Client: The target is a DUF2116 family Zn-ribbon domain-containing protein from Bacteroidales.

Target sequence: MKNLEEESRGRCLECGDALPYGRSDMKFCCVSCKSRYHYVNGGYLKGLRLKTIGALDRNHEILESLLEKGVTSMNIPDLAQMGYRFDCITSYHKVRNHSEYRCFDLKYYMSESRIFGLSRVAAMKSPAKKG

Starting minibinder: NQLLELKKQLKKLKKESRQLQKVLIFLEEELVSLIRQFEASSGGGSHSHSSVRAYKKKIRKLMKKIKRLEKKLDKIDREIMKLEIQLKQHQ

In silico complex, binder last:
């Protein structure tokens, strides 16, 4: 019974305040709430997410091209010059006295000036591998 | 003369840099091999605490050697850059 009465009045998607009676098609109580909601859930954050995913995809392609050439280590400045973005990784963890980085199914270690040990994570299947 | 000495020094430093890079890559491959051995051993079962400690010590020692080599390379590469600038000013 309470839920039916509460459902007859719309609520602001951002702050949760009851909307004016008779305005059940209204989503926000004010322009400020509408703006904050769309800032978080709309074009800005969606654009940022897509840029991040794009950078991860580009990073993966760069690392894949190195593996195809048999290159498993490289100077950090040289990798950066290829367009690699070091702030776009999918995981990081400290393993003993070293740090392991991953970009999807590829992993490497990083020292002060180099990446090395570039390889595919054995537990993951690459779309390029069949069988 | 001074120009000839700059060219000789530059050639010597470039040769040293290339040689140290080869050693660095070799050590990196040894480190990866050691990490893989440790991961295979840890995941597979019956290991003593002394075995784990031995792997950690080897890994740490190798990382220290790599770090020393990287610092030496950075210093050599900076000196090469300085000499190249000086050589261009004389040419």

Consultant: All structures here, and all verdicts on whether binding rises, falls or holds, are computed rather than measured.

Client: Is p.Ile35Val in the binder favourable or unfavourable for binding?

Consultant: Strongly unfavourable, by prediction. Ile35, on the binder's first helix, rests against the target's His98 and Tyr109, and with valine no reliable binding mode emerges. Valine is one carbon shorter, so it may fail to reach those rings.

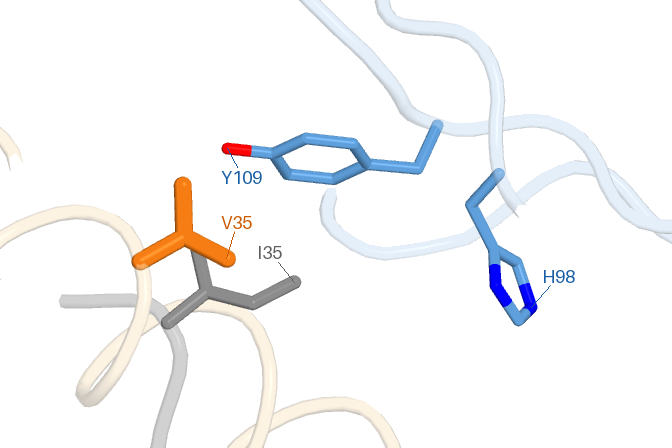
Position 35 with p.Ile35Val near target His98 and Tyr109, with the old side chain gray, the new one orange and target residues blue. Each close-up shows one of several predicted models, with close polar atoms joined by dashes; the text goes by what most predictions agree on, which may be fewer bonds.

Client: Would p.Glu70His tighten or loosen the grip on the target?

Consultant: Loosen it greatly, the prediction says. Glu70, on the second helix, hydrogen-bonds to target Ser111 and Ser113, whereas the histidine candidate has no dependable placement. A carboxylate can accept bonds from both hydroxyls, which a neutral ring probably cannot mimic.

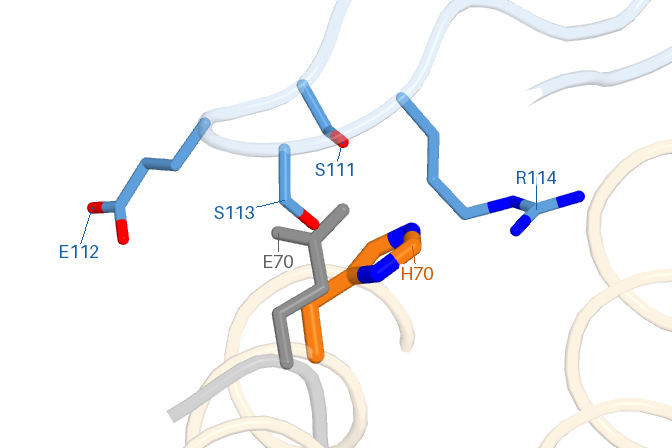
The p.Glu70His site beside target Ser111, Glu112, Ser113 and Arg114.

Client: What happens to binding with p.Leu31Thr, p.Arg36Phe and p.Phe38Leu together?

Consultant: It likely goes down, and the complex becomes uncertain. In the starting design, Leu31 lies against target Phe116, Arg36 hydrogen-bonds to target Ser119, and Phe38 has no consistent partner. Threonine offers less hydrophobic surface and phenylalanine cannot make that bond, but I can't single out a cause.

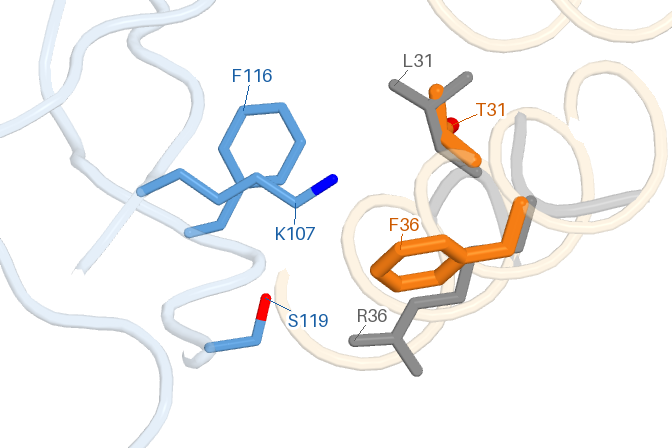
The p.Arg36Phe and p.Leu31Thr mutations, laid onto the earlier pose, with target Lys107, Phe116 and Ser119.

Client: I'm tempted to drop p.Ile35Met from the panel. Would I miss a better binder?

Consultant: No, it is predicted to bind about the same. Methionine keeps isoleucine's contacts with target His98 and Tyr109. Considering valine too, I infer that this position needs enough nonpolar reach, with branching optional. The starting design remains the best so far.

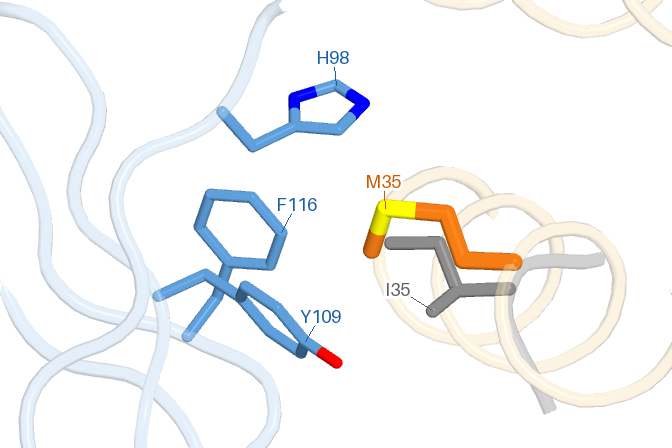
The p.Ile35Met site with target His98, Tyr109 and Phe116.

Client: Is the p.Ile59Asp candidate likely to gain or lose affinity?

Consultant: Likely to gain a great deal. Ile59, on the second helix, only grazes target His98, while aspartate sits against it and forms a hydrogen bond. Histidine can donate to a carboxylate, which plausibly makes a polar group more useful here than a hydrocarbon.

Elsewhere, binder Leu31 now meets His98, Glu39 meets target Val95, and Tyr55 meets target Arg96, although Met63 loses touch with target Asn97. This becomes the best design so far.

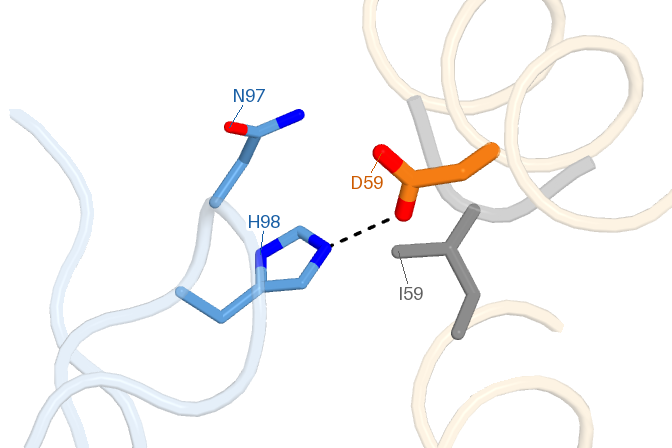
The p.Ile59Asp site with target Asn97 and His98.

Client: On that background, is p.Met63Leu favourable or unfavourable?

Consultant: It is predicted to be unfavourable, so Met63 stays. Both side chains lean on target His98 from the second helix, and the contacts don't explain the decline.

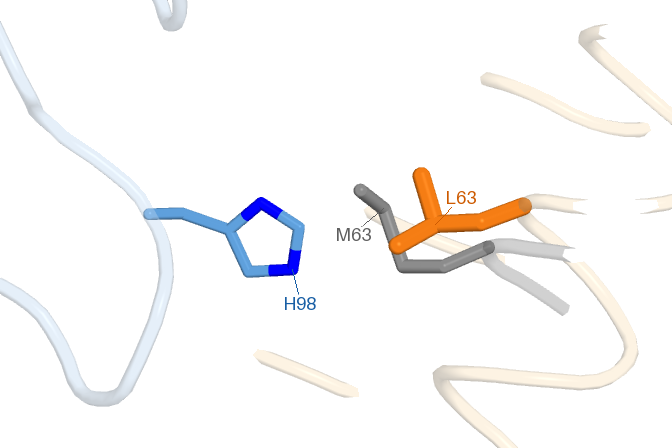
The p.Met63Leu site next to target His98.

Client: Would combining p.Phe38Ile, p.Asp59Thr and p.Met63Asn tighten or loosen the grip?

Consultant: Loosen it sharply, in the model. Phe38 lies against target Arg96 in the best design so far, but isoleucine hardly reaches it. Thr59 and Asn63 both lose their hold on target His98, including aspartate's hydrogen bond. Each loss could contribute.

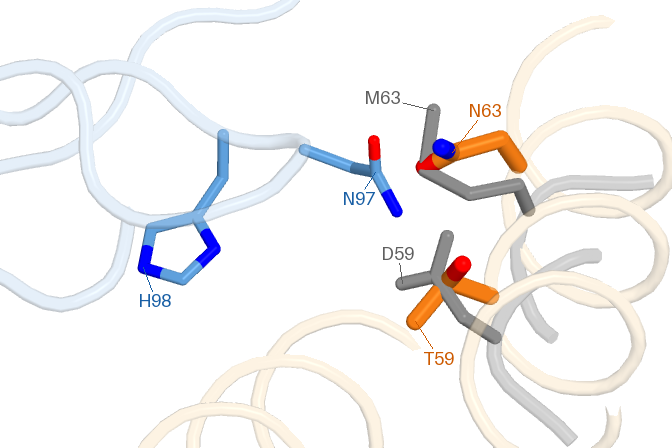
The p.Asp59Thr and p.Met63Asn sites with target Asn97 and His98.

Client: What happens to binding in the p.Glu39Gln candidate?

Consultant: It likely stays put, and the mutation is not carried forward. Glutamate and glutamine both touch target Val95 from the first helix. Their shapes are similar, and the charge seems to matter little here.

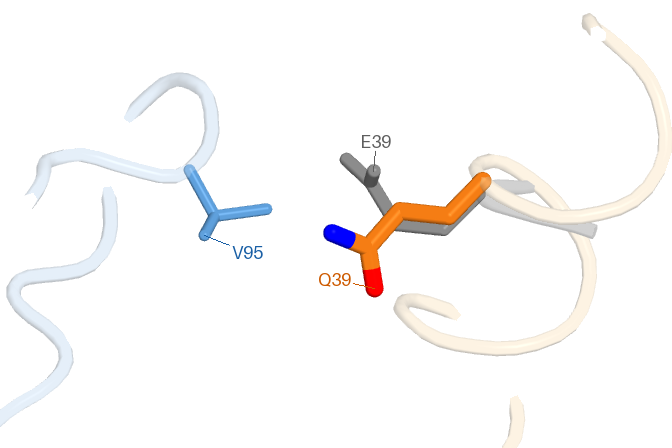
The p.Glu39Gln site beside target Val95.

Client: Suppose I drop the candidate with p.Glu29Lys, p.Leu31Met and p.Ile35Lys. Would I miss a better binder?

Consultant: No, predicted binding falls steeply, with no trustworthy arrangement on the target. Beforehand, Glu29 just brushes target Thr72, Leu31 contacts His98 and Phe116, and Ile35 nestles among Val95, His98 and Tyr109. Burying lysine's charge in that largely nonpolar patch could be costly, though its effect isn't isolated.

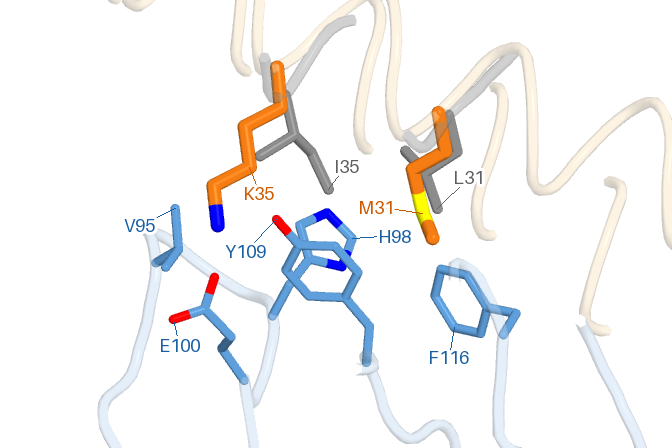
The p.Ile35Lys and p.Leu31Met mutations, laid onto the earlier pose, with target Val95, His98, Glu100, Tyr109 and Phe116.

Client: Should I expect affinity to be gained or lost with p.Phe38Trp, p.Lys56Glu and p.Asp74Phe?

Consultant: Expect a gain. Trp38 keeps the contact with target Arg96 and offers it a broader ring. Lys56 had no steady partner, while Glu56 forms a salt bridge with Arg96 and a hydrogen bond to target Asn97. Binder Asp59 also picks up a bond to Asn97. Neither aspartate nor phenylalanine at 74 engages the target consistently in this comparison.

An acid facing arginine makes chemical sense, but the credit belongs to the set. All three mutations enter the best design so far.

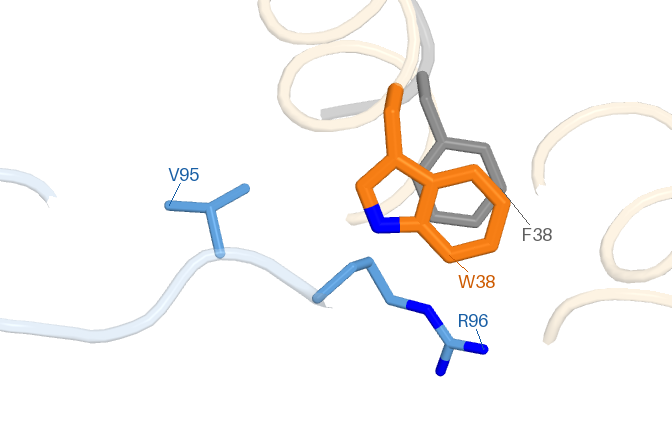
The p.Phe38Trp site with target Val95 and Arg96.

Client: Are p.Glu29Arg, p.Glu39His and p.Glu70Arg together favourable or unfavourable?

Consultant: Unfavourable, as computed. Position 29 remains marginal, skimming target Thr72 and now Gly70. His39 keeps the Val95 contact and removes a negative charge near target Glu100. Arg70 still bonds to target Ser111, but loses Ser113 and brings a positive charge close to target Arg114. That repulsion is a plausible, unproven cause.

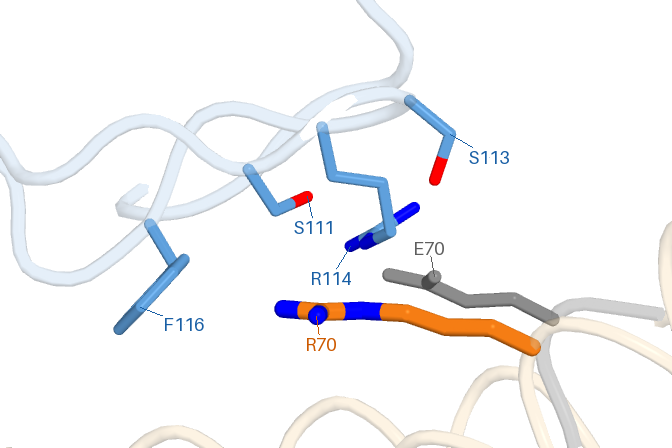
The p.Glu70Arg site with target Ser111, Ser113, Arg114 and Phe116.

Client: Would p.Val32Trp, p.Ile35Trp and p.Met63Tyr tighten or loosen the grip?

Consultant: Loosen it severely, by prediction, leaving no convincing complex. Val32 normally fits against target Tyr109 and Phe116, Ile35 against Val95, His98 and Tyr109, and Met63 against His98. These spots are already occupied, so large rings may collectively crowd the target away.

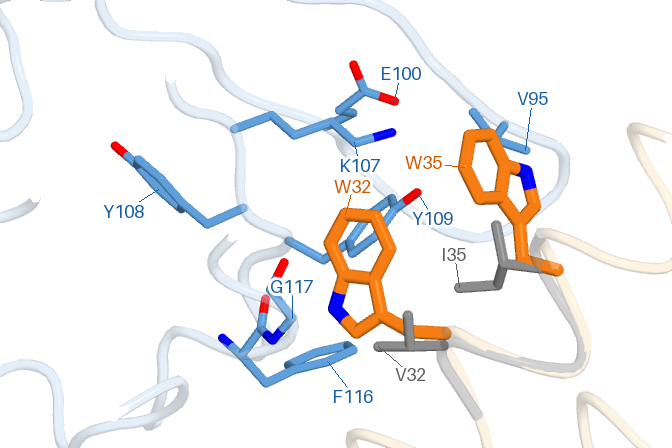
The p.Val32Trp and p.Ile35Trp mutations, laid onto the earlier pose, with target Val95, Glu100, Lys107, Tyr108, Tyr109, Phe116 and Gly117.

Client: What does p.Gln21Val do to binding?

Consultant: Probably nothing, so Gln21 stays. Neither side chain makes lasting contact with the target from this part of the first helix.

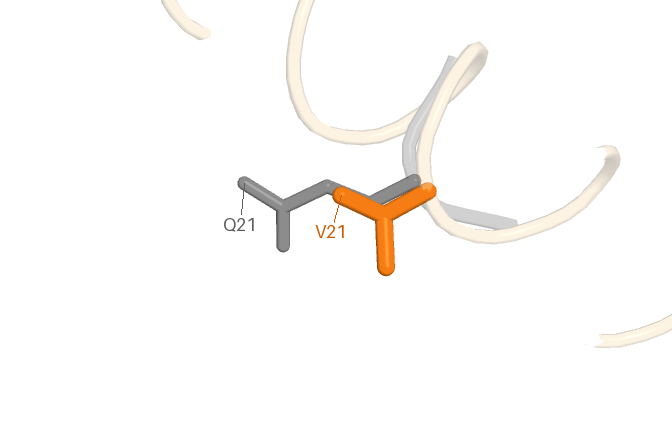
The p.Gln21Val site, with no target residue close enough to be drawn.

Client: If I leave p.Asp77Leu off the panel, do I miss a better binder?

Consultant: Yes, keep it; it is predicted to bind better and becomes the best design so far. Like aspartate, Leu77 only grazes target Asn75, and the new contacts appear elsewhere. Binder Phe74 now settles against target Asn75 and Pro77, and Glu70 adds a hydrogen bond to the backbone of target Ser113. Leucine favours helices more than aspartate does, so it may help seat this stretch of the second helix.

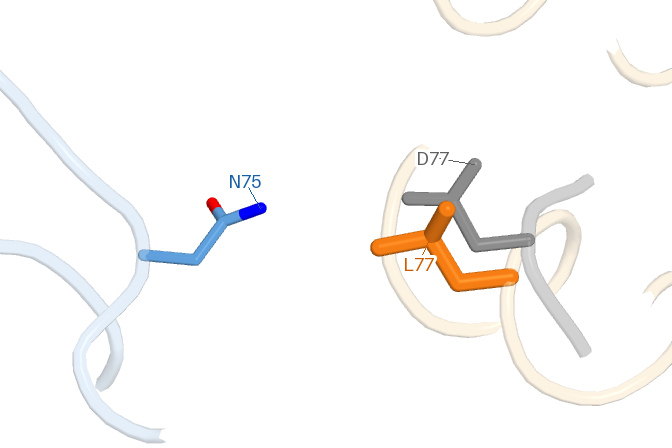
The p.Asp77Leu site near target Asn75.

Client: Is a candidate with p.Leu31Ile, p.Arg36Glu and p.Met63Leu likely to gain or lose affinity?

Consultant: Likely neither, and none is carried forward. Ile31 preserves the contacts with target His98 and Phe116, and Leu63 the one with His98. Glu36 gives up the hydrogen bond to target Ser119, suggesting that bond is dispensable here. Leu63 was predicted to hurt on its own earlier, so its cost may depend on the background or be offset by its companions.

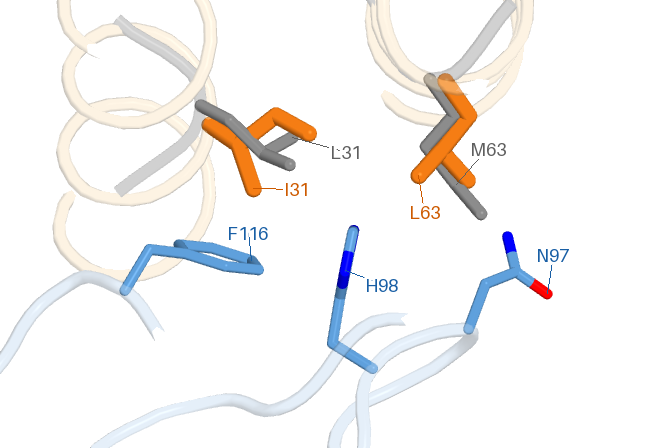
The p.Leu31Ile and p.Met63Leu sites with target Asn97, His98 and Phe116.

Client: Is the combination of p.Leu24Pro, p.Leu31Phe and p.Ile35Tyr favourable or unfavourable?

Consultant: The prediction is strongly unfavourable, and the binder finds no well-defined position. Leu24 had rested on target Arg114, Leu31 on His98 and Phe116, and Ile35 on Val95, His98 and Tyr109. Proline can kink a helix and the rings may overfill their sites; either or both could be responsible.

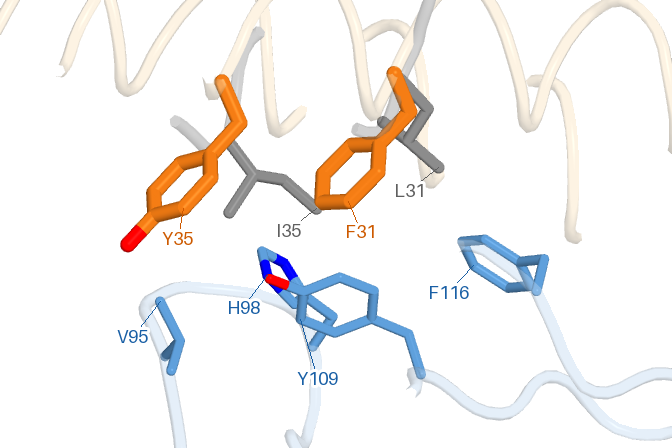
The p.Ile35Tyr and p.Leu31Phe sites with target Val95, His98, Tyr109 and Phe116.

Client: Would p.Tyr55Leu tighten or loosen the grip?

Consultant: Neither, likely, so Tyr55 stays. Leucine loses tyrosine's contact with target Arg96. The hydrogen bonds from binder Arg36 to target Ser119, and from Glu56 and Asp59 to target Asn97, also vanish. The contacts don't explain why predicted binding holds, but these ones appear individually modest at most.

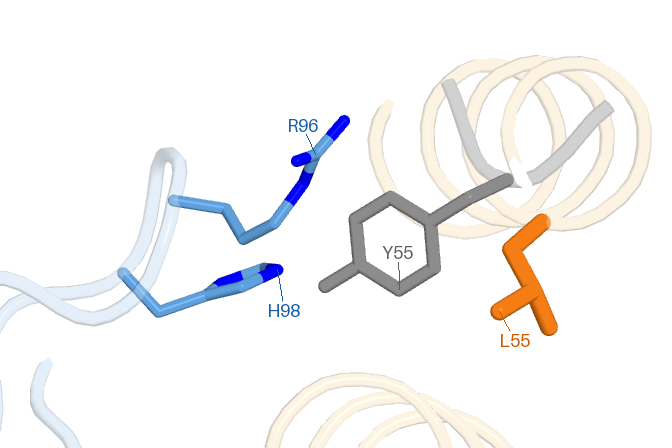
The p.Tyr55Leu site with target Arg96 and His98.

Client: Which design is best overall?

Consultant: The one carrying p.Phe38Trp, p.Lys56Glu, p.Ile59Asp, p.Asp74Phe and p.Asp77Leu. It is predicted to bind far better than the start, with a confidently modelled interface.

Final sequence: NQLLELKKQLKKLKKESRQLQKVLIFLEEELVSLIRQWEASSGGGSHSHSSVRAYEKKDRKLMKKIKRLEKKLFKILREIMKLEIQLKQHQ

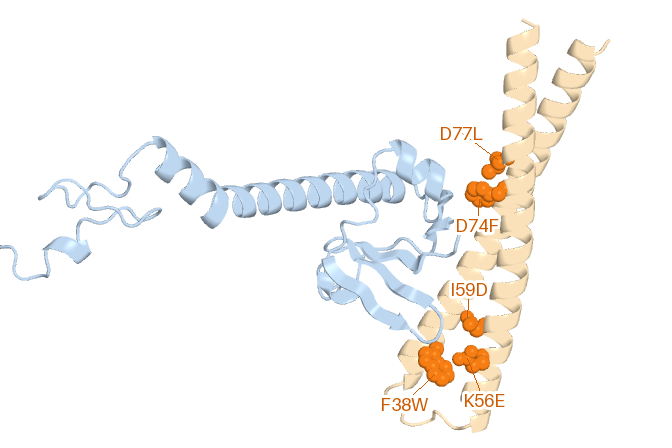
The whole final complex, with the target pale blue, the binder pale orange and side chains that differ from the start as orange spheres.

Client: What does this target want from a binder?

Consultant: The predictions favour medium-sized nonpolar side chains at binder positions 31, 32 and 35, covering target Val95, His98, Tyr109 and Phe116. Position 35 takes isoleucine or methionine, and methionine is the safer choice at 63, against His98.

Around that patch, they favour acids: Asp59 for target His98 and Asn97, and Glu70 for Ser111 and Ser113. Glu56 and Trp38, both facing target Arg96, are supported as part of a set with Phe74, which reaches target Asn75 and Pro77 once binder Leu77 is present. Binder Leu24 and Glu28 contact target Arg114, Glu28 through a salt bridge, though neither is changed alone. Positions 21, 36, 39 and 55 look more forgiving.

The predictions argue against valine at 35 and histidine at 70. On the weaker evidence of combined mutations, also avoid lysine or bulky rings in the nonpolar patch, arginine facing target Arg114, and proline within the first helix.